Engineer: The target is a type II toxin-antitoxin system RelE/ParE family toxin from Pseudomonadota: MPGRPVIPTRLAKQDVEDELTHYLVDEGSEQAALGFIAEIEQAYDRLAKHPNIGSPRYGYELSLPGLRSWPLDRYAHLIFYIEREDHVEVWRMLNGKRDIPAWLLNDDSAFH

The starting antibody Fv, numbered sequentially along its heavy (H:) and light (L:) chains, is: VH: EVQLQQSGAELVKPGASVKLSCTASGFPFYYASMHWVKQRPEQGLEWIGRIYVAVGHTKYDPKFQGKATITADTSSNSAYLQLSSLTSEDTAVYYCSRRYDKKGLDYWGQGTLVTVSA VL: DIQMTQSPSSLSASLGGKVTITCKASQDINKYLAWYQHKPGKGPRLLIHYASSLAPGIPSRFSGSGSGRDYSFSISNLEPEDIATYYCLQTYSGATFGGGTKLEIK

This is the structural model for those sequences.
């Protein structure tokens, strides 16, 4: 079945842009950037169709009702998202080695 | 369905500039890299450069440094190729292509003929 | 800057036969190598990506192999529609086409 649209927030877009810049500029690896993009597209397609497959762990731990996370496969990042009535809203794209509670609850920029 | 629609043929004078467009549909343009390729009948295919749409990062083949400028506009889902200081050597068909989640350029526009004539 | 040396520049072969085209990169490109078919009046058509992976809809009589700097492409059971120019493209850093191989069928 076609899924609901997956709509990233401004911060989620910025998270992805920061990682792409890191791969392209800091590492000089187009292969890493392309792989990251491919995994995001695959994950968004899956979440569009099956928004309930992500872990509710951080939602419970941080008292953020509805929050779920989904890991990328070859990258250490987690997609943090909420199922809305007519779409899947992506809140953040964070490297799983970070202090996730601090980054999710911080009002300041949490970009890498 | 993935589509890349290119702007129409151009007839221009030497020394002028031209800006070609490529409008994308059927895939998430924001996450793509958009590529431009020059084709002359006797010279084969030459890669001009590309842009990563999300971040605006460009790379050019050295032959086209100073000749070509690639830009993108997410509001119109379009990539652009500007060619400056045109000469007869710039007479060619110009293709846009995308690289999205594949290891190569998998979809191509129909091509735009640029003719530089005095 | 990665240069691609494609050989041969032209080929002539019989229907039902097999041809092989090679490309050598100026540095290791880690299998980020694609093969394209180009016919006049049409855009290039992707045949092989990642050195050996067949693109969707491409018949298995097309094949590719290689690693490092050295790559090859073959067409078996040649058909009249295979008359075209074939190009390799490195996609490791930016992109670079090989010089092309013009295939004729006699």
């Amino acid at each position: 079945m076609p899924g609901r649209p997956v709509i990233p927030t401004r911060l989620a877009k910025q998270d992805v842009e920061d990682e792409l810049t890191h791969y392209l500029v800091d590492e000089g690896s187009e292969q890493a950037a392309l792989g990251f993009i491919a995994e995001i597209e695959q994950a968004y397609d899956r979440l569009a169709k099956h928004p309930n497959i992500g872990s509710p762990r951080y939602g419970y731990e941080l008292s953020l009702p509805g929050l779920r996370s989904w890991p990328l496969d070859r990258y250490a990042h987690l997609i943090f998202y909420i199922e809305r009535e007519d779409h899947v809203e992506v809140w953040r794209m964070l490297n799983g080695k970070r202090d996730i509670p601090a980054w999710l609850l911080n009002d300041d920029s949490a970009f890498h | 369905e993935v589509q890349l629609q290119q702007s129409g043929a151009e007839l221009v004078k030497p020394g002028a500039s031209v800006k070609l467009s490529c409008t994308a549909s059927g895939f998430p343009f924001y996450y793509a890299s958009m590529h431009w390729v020059k084709q002359r009948p006797e010279q084969g295919l030459e890669w001009i450069g590309r842009i990563y749409v999300a971040v605006g990062h460009t790379k050019y083949d050295p032959k086209f440094q100073g000749k070509a400028t690639i830009t993108a506009d997410t509001s119109s889902n379009s990539a652009y190729l500007q060619l400056s200081s045109l000469t007869s050597e710039d007479t060619a068909v110009y293709y846009c292509s995308r690289r999205y989640d594949k290891k190569g350029l998998d979809y191509w526009g129909q091509g735009t003929l640029v003719t530089v004539s005095a | 800057d990665i240069q691609m040396t494609q050989s041969p520049s032209s080929l002539s072969a019989s229907l039902g036969g097999k041809v092989t085209i090679t490309c050598k990169a100026s540095q290791d490109i880690n299998k980020y190598l694609a093969w394209y078919q180009h016919k006049p009046g049409k855009g290039p058509r992707l045949l092989i990506h990642y050195a050996s992976s067949l693109a969707p809809g491409i018949p298995s009589r097309f094949s590719g192999s290689g690693s490092g700097r050295d790559y090859s492409f073959s067409i078996s059971n040649l058909e009249p529609e295979d008359i075209a120019t074939y190009y390799c493209l490195q996609t490791y850093s930016g992109a670079t086409f090989g010089g092309g191989t013009k295939l004729e069928i006699k």

Analyst: The structures and binding effects, however plausible, are computed rather than measured.

Engineer: H:Val55 packs against the target's Glu17 and Leu20, and H:His57 against its Leu24. Does H:V55H/H:H57F strengthen binding?

Analyst: No, predicted binding gets far weaker, with no reliable pose. A ring at H:55 may crowd the target helix, but either mutation could be responsible.

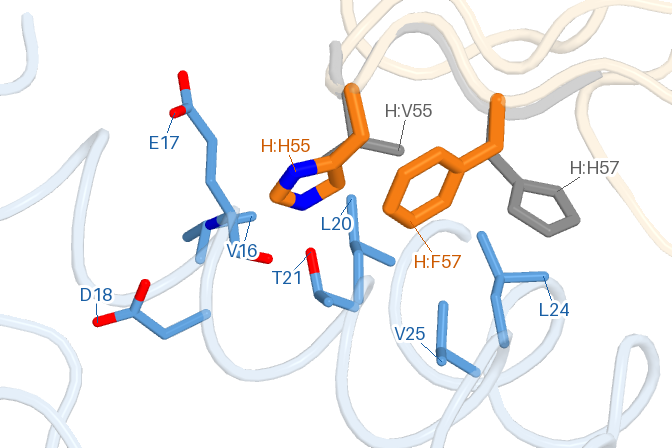
H:V55H/H:H57F overlaid on the starting pose near Glu17, Leu20 and Leu24, with old side chains gray, new ones orange and target residues (unprefixed) blue. Dashes in these pictures mark polar contacts in a single prediction; only those that persist from model to model count as bonds in the text.

Engineer: H:Tyr30 packs on and hydrogen-bonds to Glu17, while L:Tyr92 bonds to Gln31 through its backbone. Is H:Y30L/L:Y92H enhancing, neutral or detrimental?

Analyst: Strongly detrimental in the prediction, and the complex cannot be placed confidently. Leucine lacks a hydroxyl to offer Glu17, which may matter, though the two effects are inseparable here.

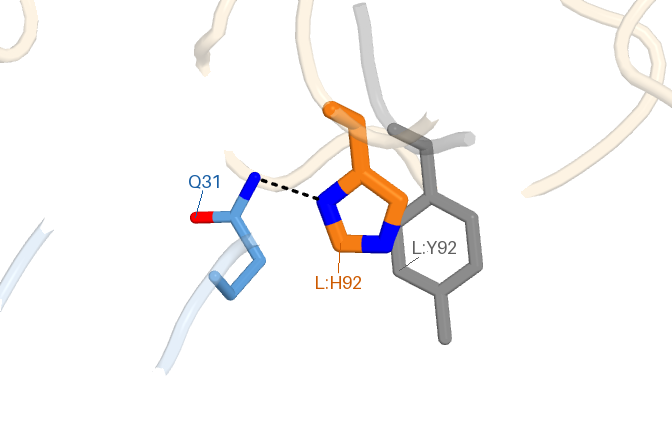
L:Y92H beside Gln31.

Engineer: H:Ala54 only grazes Glu17 and Leu20. What does changing it along with that Glu17-bonding tyrosine, in H:Y30H/H:A54D, do to binding?

Analyst: It severely impairs modelled binding, leaving the pose uncertain. Aspartate could repel Glu17, and the shorter histidine may not reach it.

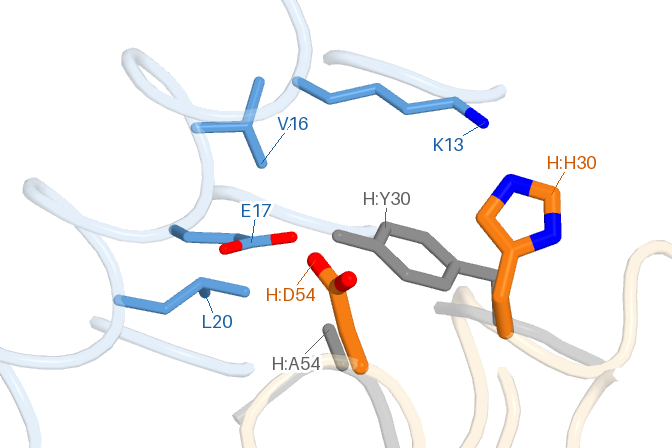
H:Y30H/H:A54D superimposed on the starting pose, with Lys13, Val16, Glu17 and Leu20.

Engineer: Take L:Tyr92 alone, with its backbone bond to Gln31. Is the antibody a worse binder after L:Y92F?

Analyst: No, it is predicted to bind about the same. Phenylalanine keeps the bond and packs on Gln31, so the hydroxyl seems dispensable.

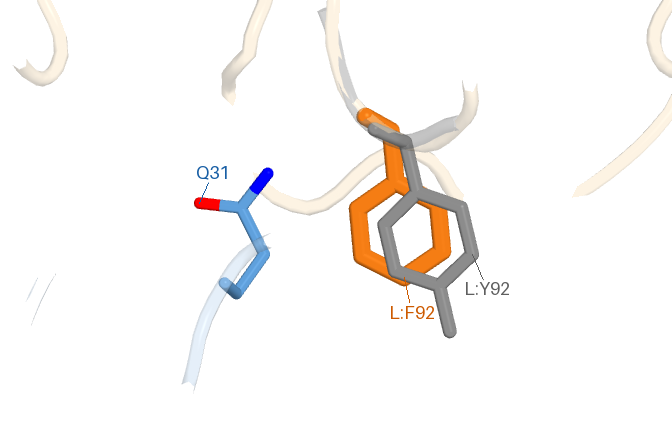
L:Y92F next to Gln31.

Engineer: H:Tyr52 lies against Leu24, Glu30, Leu34 and Ile37, and L:Tyr32 against Gln31. Does binding drop with H:Y52M/L:Y32N?

Analyst: No, computed binding holds steady. Methionine retains only Leu24 and asparagine hardly reaches Gln31, so the contacts don't explain this tolerance.

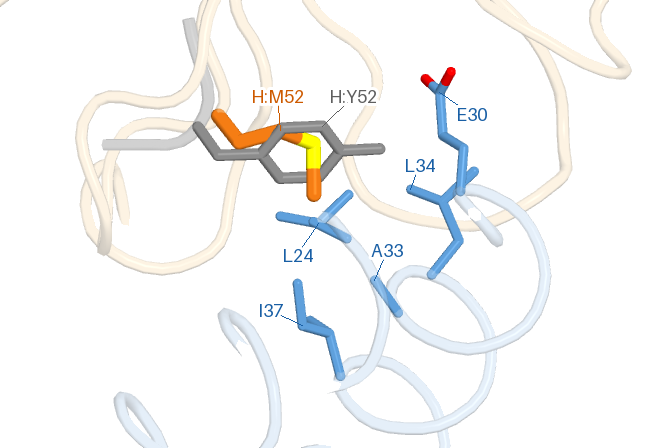
H:Y52M among Leu24, Glu30, Leu34 and Ile37.

Engineer: H:Val55 rests on Glu17 and Leu20, and L:Ser93 brushes Glu30. Is H:V55N/L:S93R an improvement or a regression?

Analyst: A large predicted regression, without a trustworthy pose. A polar amide may sit poorly against Leu20, although the bulky arginine could also be at fault.

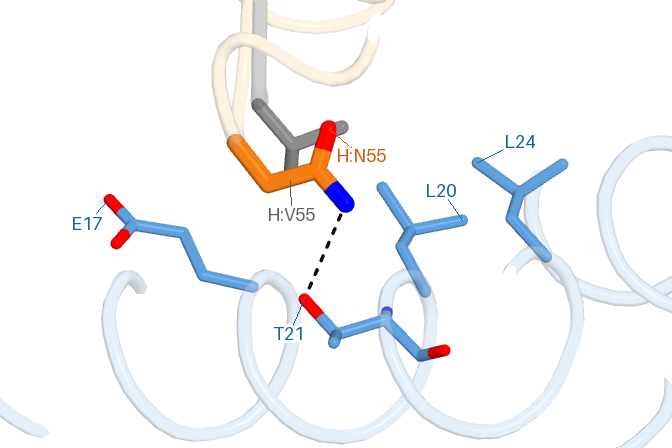
H:V55N with Glu17, Leu20, Thr21 and Leu24.

Engineer: Does H:V55T, changing only that valine on Glu17 and Leu20, strengthen binding?

Analyst: No, binding is expected to weaken. Threonine keeps those contacts, but H:Tyr30 leaves Glu17 for Lys13, and H:Tyr31 settles on Ile40. Since threonine is roughly valine's shape with a hydroxyl replacing a methyl, this spot probably prefers a nonpolar side chain.

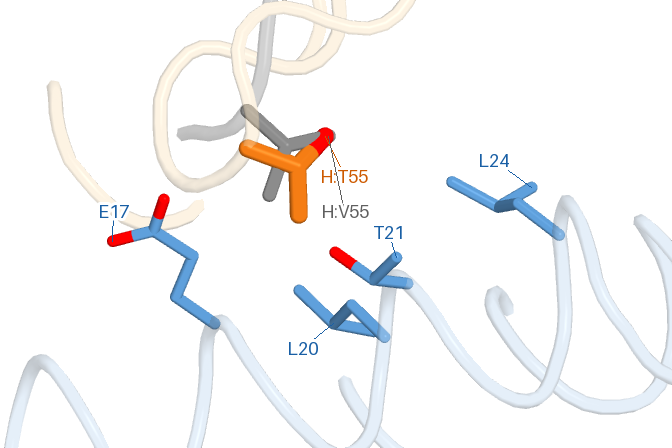
H:V55T facing Glu17, Leu20, Thr21 and Leu24.

Engineer: H:Tyr31 lightly touches Pro8, Val16, Ile37, Ile40 and Tyr44, and L:Thr91 skims Gln31. How would you classify H:Y31S/L:T91S?

Analyst: Detrimental, by prediction. H:Ser31 just reaches Ile37 and Glu41, and L:Ser91 grazes Glu30 and Gln31. The tyrosine may loosely cover a hydrophobic patch that serine cannot, though this pair doesn't isolate it.

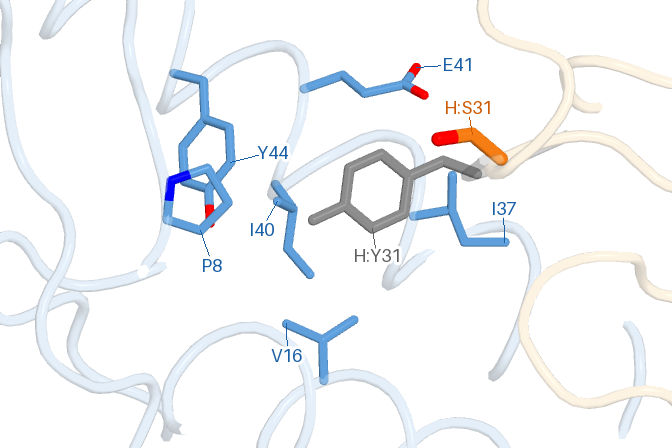
H:Y31S amid Pro8, Val16, Ile37, Ile40 and Tyr44.

Engineer: The starting design is still the current lead, with H:Tyr100 packed on Glu41. What does H:Y100R do?

Analyst: It enhances predicted binding, and this mutant becomes the current lead. Arginine forms a salt bridge with Glu41, and its positive charge likely suits that carboxylate better than a neutral ring does.

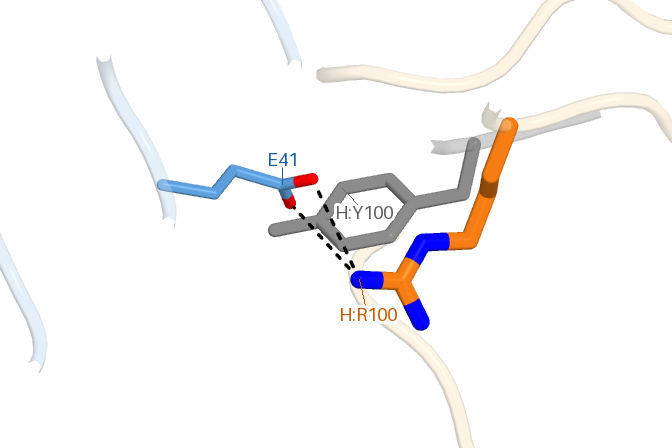
H:Y100R beside Glu41.

Engineer: L:Asn30 has no lasting contact with the target. Is L:N30G a worse binder than the current lead?

Analyst: No, modelled binding is similar, so the lead stays. Glycine makes no steady contact either, and a backbone bond from L:Thr91 to Gln31 disappears at no apparent cost.

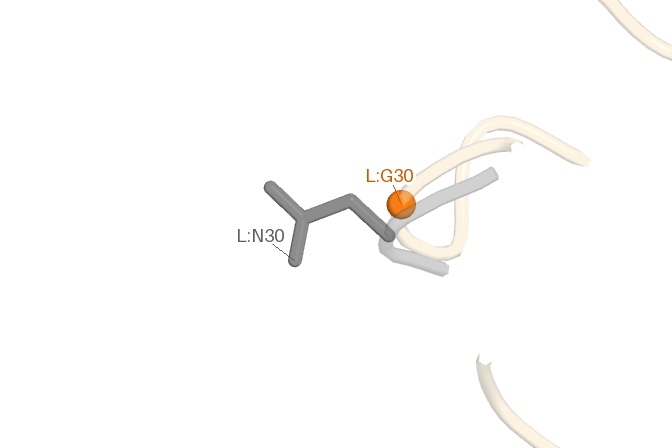
L:N30G, with no target residue near enough to draw.

Engineer: In the current lead, H:Pro28 grazes Glu41 and H:Tyr31 packs on Ile37 and Glu41. Does binding drop with H:P28H/H:Y31N?

Analyst: Yes, it is predicted to drop. Histidine still only grazes Glu41, while asparagine keeps the packing and adds a hydrogen bond to Glu41. The contacts don't account for the decline; losing the aromatic ring or proline's rigidity might.

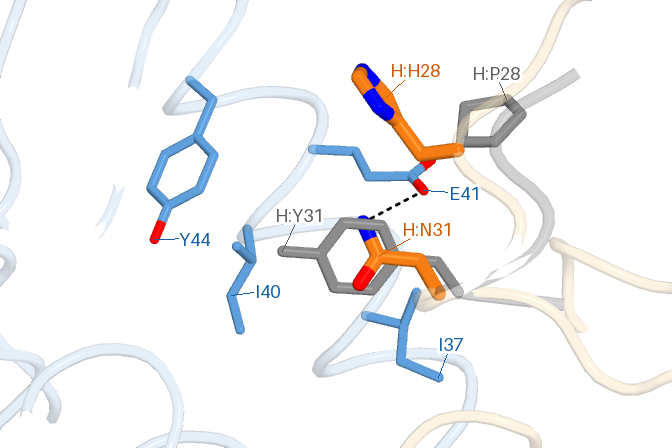
H:P28H/H:Y31N near Ile37, Ile40, Glu41 and Tyr44.

Engineer: H:Val55 still sits on Glu17 and Leu20, and L:Lys31 makes no steady contact. Is H:V55I/L:K31G an improvement or a regression?

Analyst: A predicted improvement, so both mutations join H:Y100R in the current lead. Isoleucine extends the packing to Leu24, while glycine stays clear of the target. H:Tyr31 moves from Ile37 and Glu41 to Val16, and H:Arg100 loses its salt bridge. Extra nonpolar contact would fit the other H:55 mutants, but the glycine may contribute too.

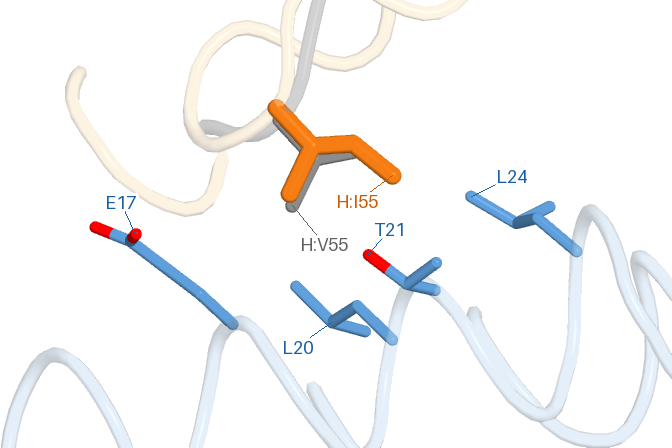
H:V55I against Glu17, Leu20, Thr21 and Leu24.

Engineer: With H:Tyr31 now on Val16, does H:Y31I strengthen binding?

Analyst: No, computed binding gets weaker. Isoleucine packs on Val16, Ile37, Ile40 and Glu41, but H:Tyr30 abandons Glu17 for Pro8, Lys13 and Val16. The tyrosine at H:31 may help position its neighbor, and broader contact apparently doesn't compensate for that shift.

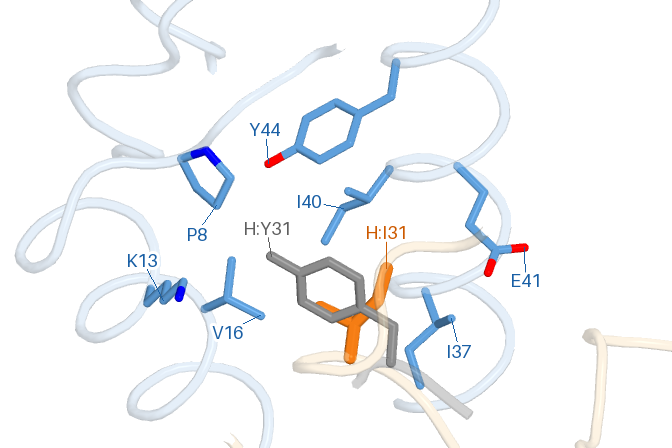
H:Y31I surrounded by Val16, Ile37, Ile40 and Glu41.

Engineer: L:Tyr92 now packs on Gln31 as well as bonding to it through the backbone. Is L:Y92E enhancing, neutral or detrimental?

Analyst: Neutral, as modelled. Glutamate gives up the packing but keeps the bond. As with phenylalanine, the backbone seems to matter more than the side chain, though the histidine pair leaves some doubt.

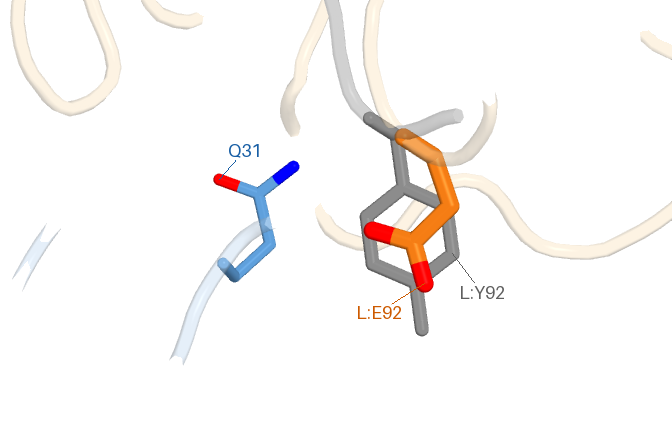
L:Y92E alongside Gln31.

Engineer: H:Arg50 forms a salt bridge with Glu30. H:Asp101 forms one with Arg74 and packs on Leu34. What does H:R50K/H:D101Y do?

Analyst: It leaves predicted binding essentially unchanged, and is not kept. Lysine preserves the Glu30 bridge, while tyrosine lies on Leu34, Gly35, Ala38 and Arg74, hydrogen-bonding to that arginine. H:Lys59 gains a bridge to Glu30 and H:Arg99 a bond to Gln31, but H:Tyr52 loses Ile37. The gains and losses may cancel.

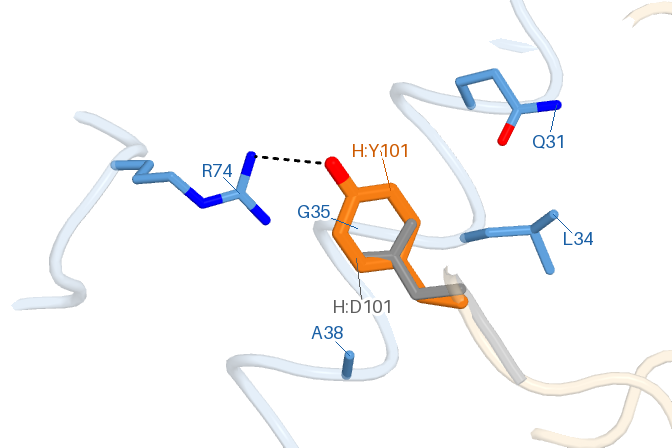
H:D101Y with Leu34, Gly35, Ala38 and Arg74.

Engineer: H:Arg99 packs on Leu34, and L:Thr91 hardly touches Gln31. Is H:R99L/L:T91A a worse binder than the current lead?

Analyst: No, it is predicted to bind better, and both mutations carry forward. Leucine stays on Leu34, alanine has no steady contact, and H:Tyr30 adds packing on Lys13. A nonpolar partner may suit Leu34 better than a charged one, but neither mutation appears alone.

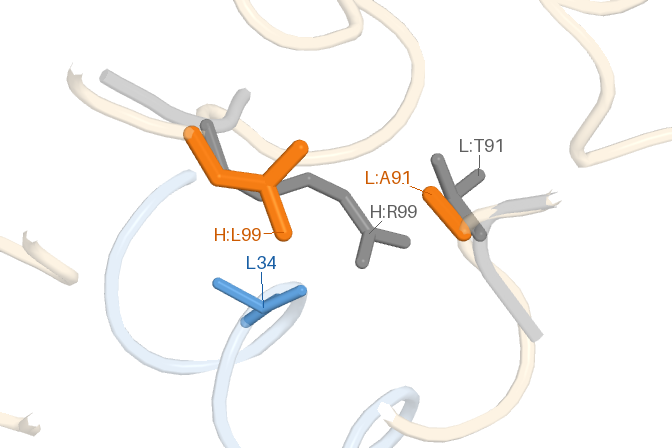
H:R99L/L:T91A near Leu34.

Engineer: H:Arg50 still bridges to Glu30, and H:Asp101 to Arg74 while packing on Leu34 and Gly35. Does binding drop with H:R50S/H:D101N?

Analyst: No, it holds steady in the prediction. Serine loses contact, asparagine keeps only the packing, and H:Tyr52 picks up packing on Glu30. The salt bridges may add little, perhaps because water competes for those charges.

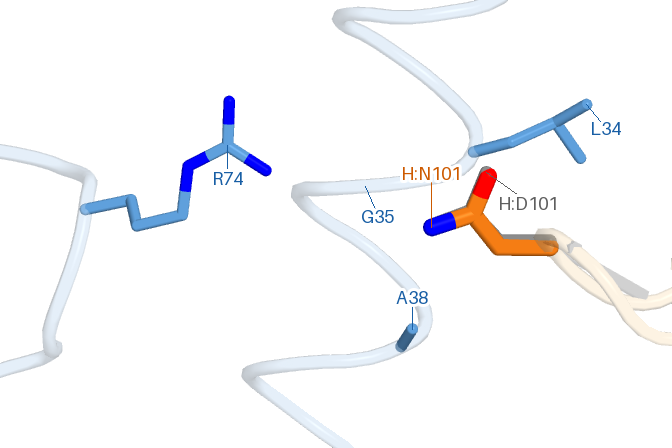
H:D101N near Leu34, Gly35, Ala38 and Arg74.

Engineer: H:Ser33 just brushes Leu34. Is H:S33P an improvement or a regression?

Analyst: Neither; its predicted binding is on par, so the lead stays. Proline packs on Leu34 and H:Tyr31 gains Ile40, but these additions seem to bring no net benefit.

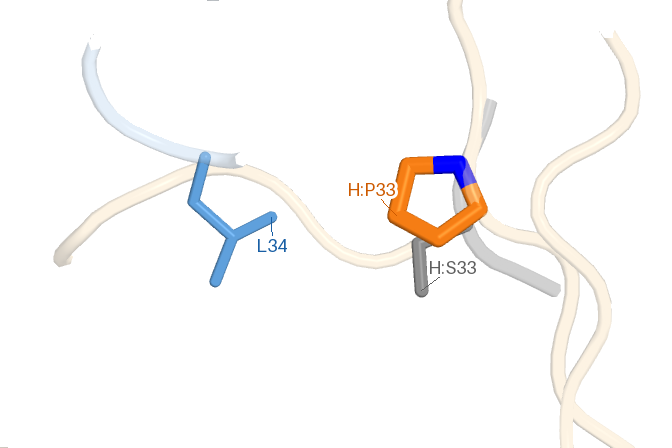
H:S33P next to Leu34.

Engineer: Which design is best overall?

Analyst: The one carrying H:V55I/H:R99L/H:Y100R/L:K31G/L:T91A. It has a confidently modelled interface and is predicted to bind far better than the start: VH: EVQLQQSGAELVKPGASVKLSCTASGFPFYYASMHWVKQRPEQGLEWIGRIYVAIGHTKYDPKFQGKATITADTSSNSAYLQLSSLTSEDTAVYYCSRLRDKKGLDYWGQGTLVTVSA VL: DIQMTQSPSSLSASLGGKVTITCKASQDINGYLAWYQHKPGKGPRLLIHYASSLAPGIPSRFSGSGSGRDYSFSISNLEPEDIATYYCLQAYSGATFGGGTKLEIK

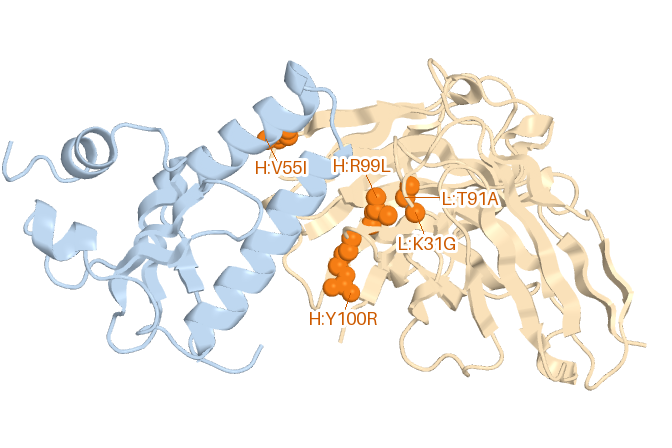
The whole final complex, with the target pale blue, the binder pale orange and side chains that differ from the start as orange spheres.

Engineer: What does this target want from a binder?

Analyst: The predictions favor nonpolar side chains against its helices: isoleucine at H:55, covering Glu17, Leu20, Thr21 and Leu24, and leucine at H:99, on Leu34. Both arrived with light-chain mutations, so the credit is shared. They also favor keeping tyrosine at H:30, hydrogen-bonded to Glu17, and at H:31, on Val16. Arginine at H:100 is favored over tyrosine, although its bridge to Glu41 does not persist.

L:Tyr92 and L:Gly94 hold Gln31 and Glu30 through backbone bonds, and L:92 accepts phenylalanine or glutamate. H:Tyr52 spans Leu24, Leu34 and Ile37, yet it appears replaceable, as do the salt bridges from H:50 and H:101.

The predictions argue against polar residues at H:55, smaller replacements for H:Tyr31 and, more tentatively, an acid at H:54 near Glu17. They also warn against changes that pull H:Tyr30 off Glu17, even when those add contacts elsewhere.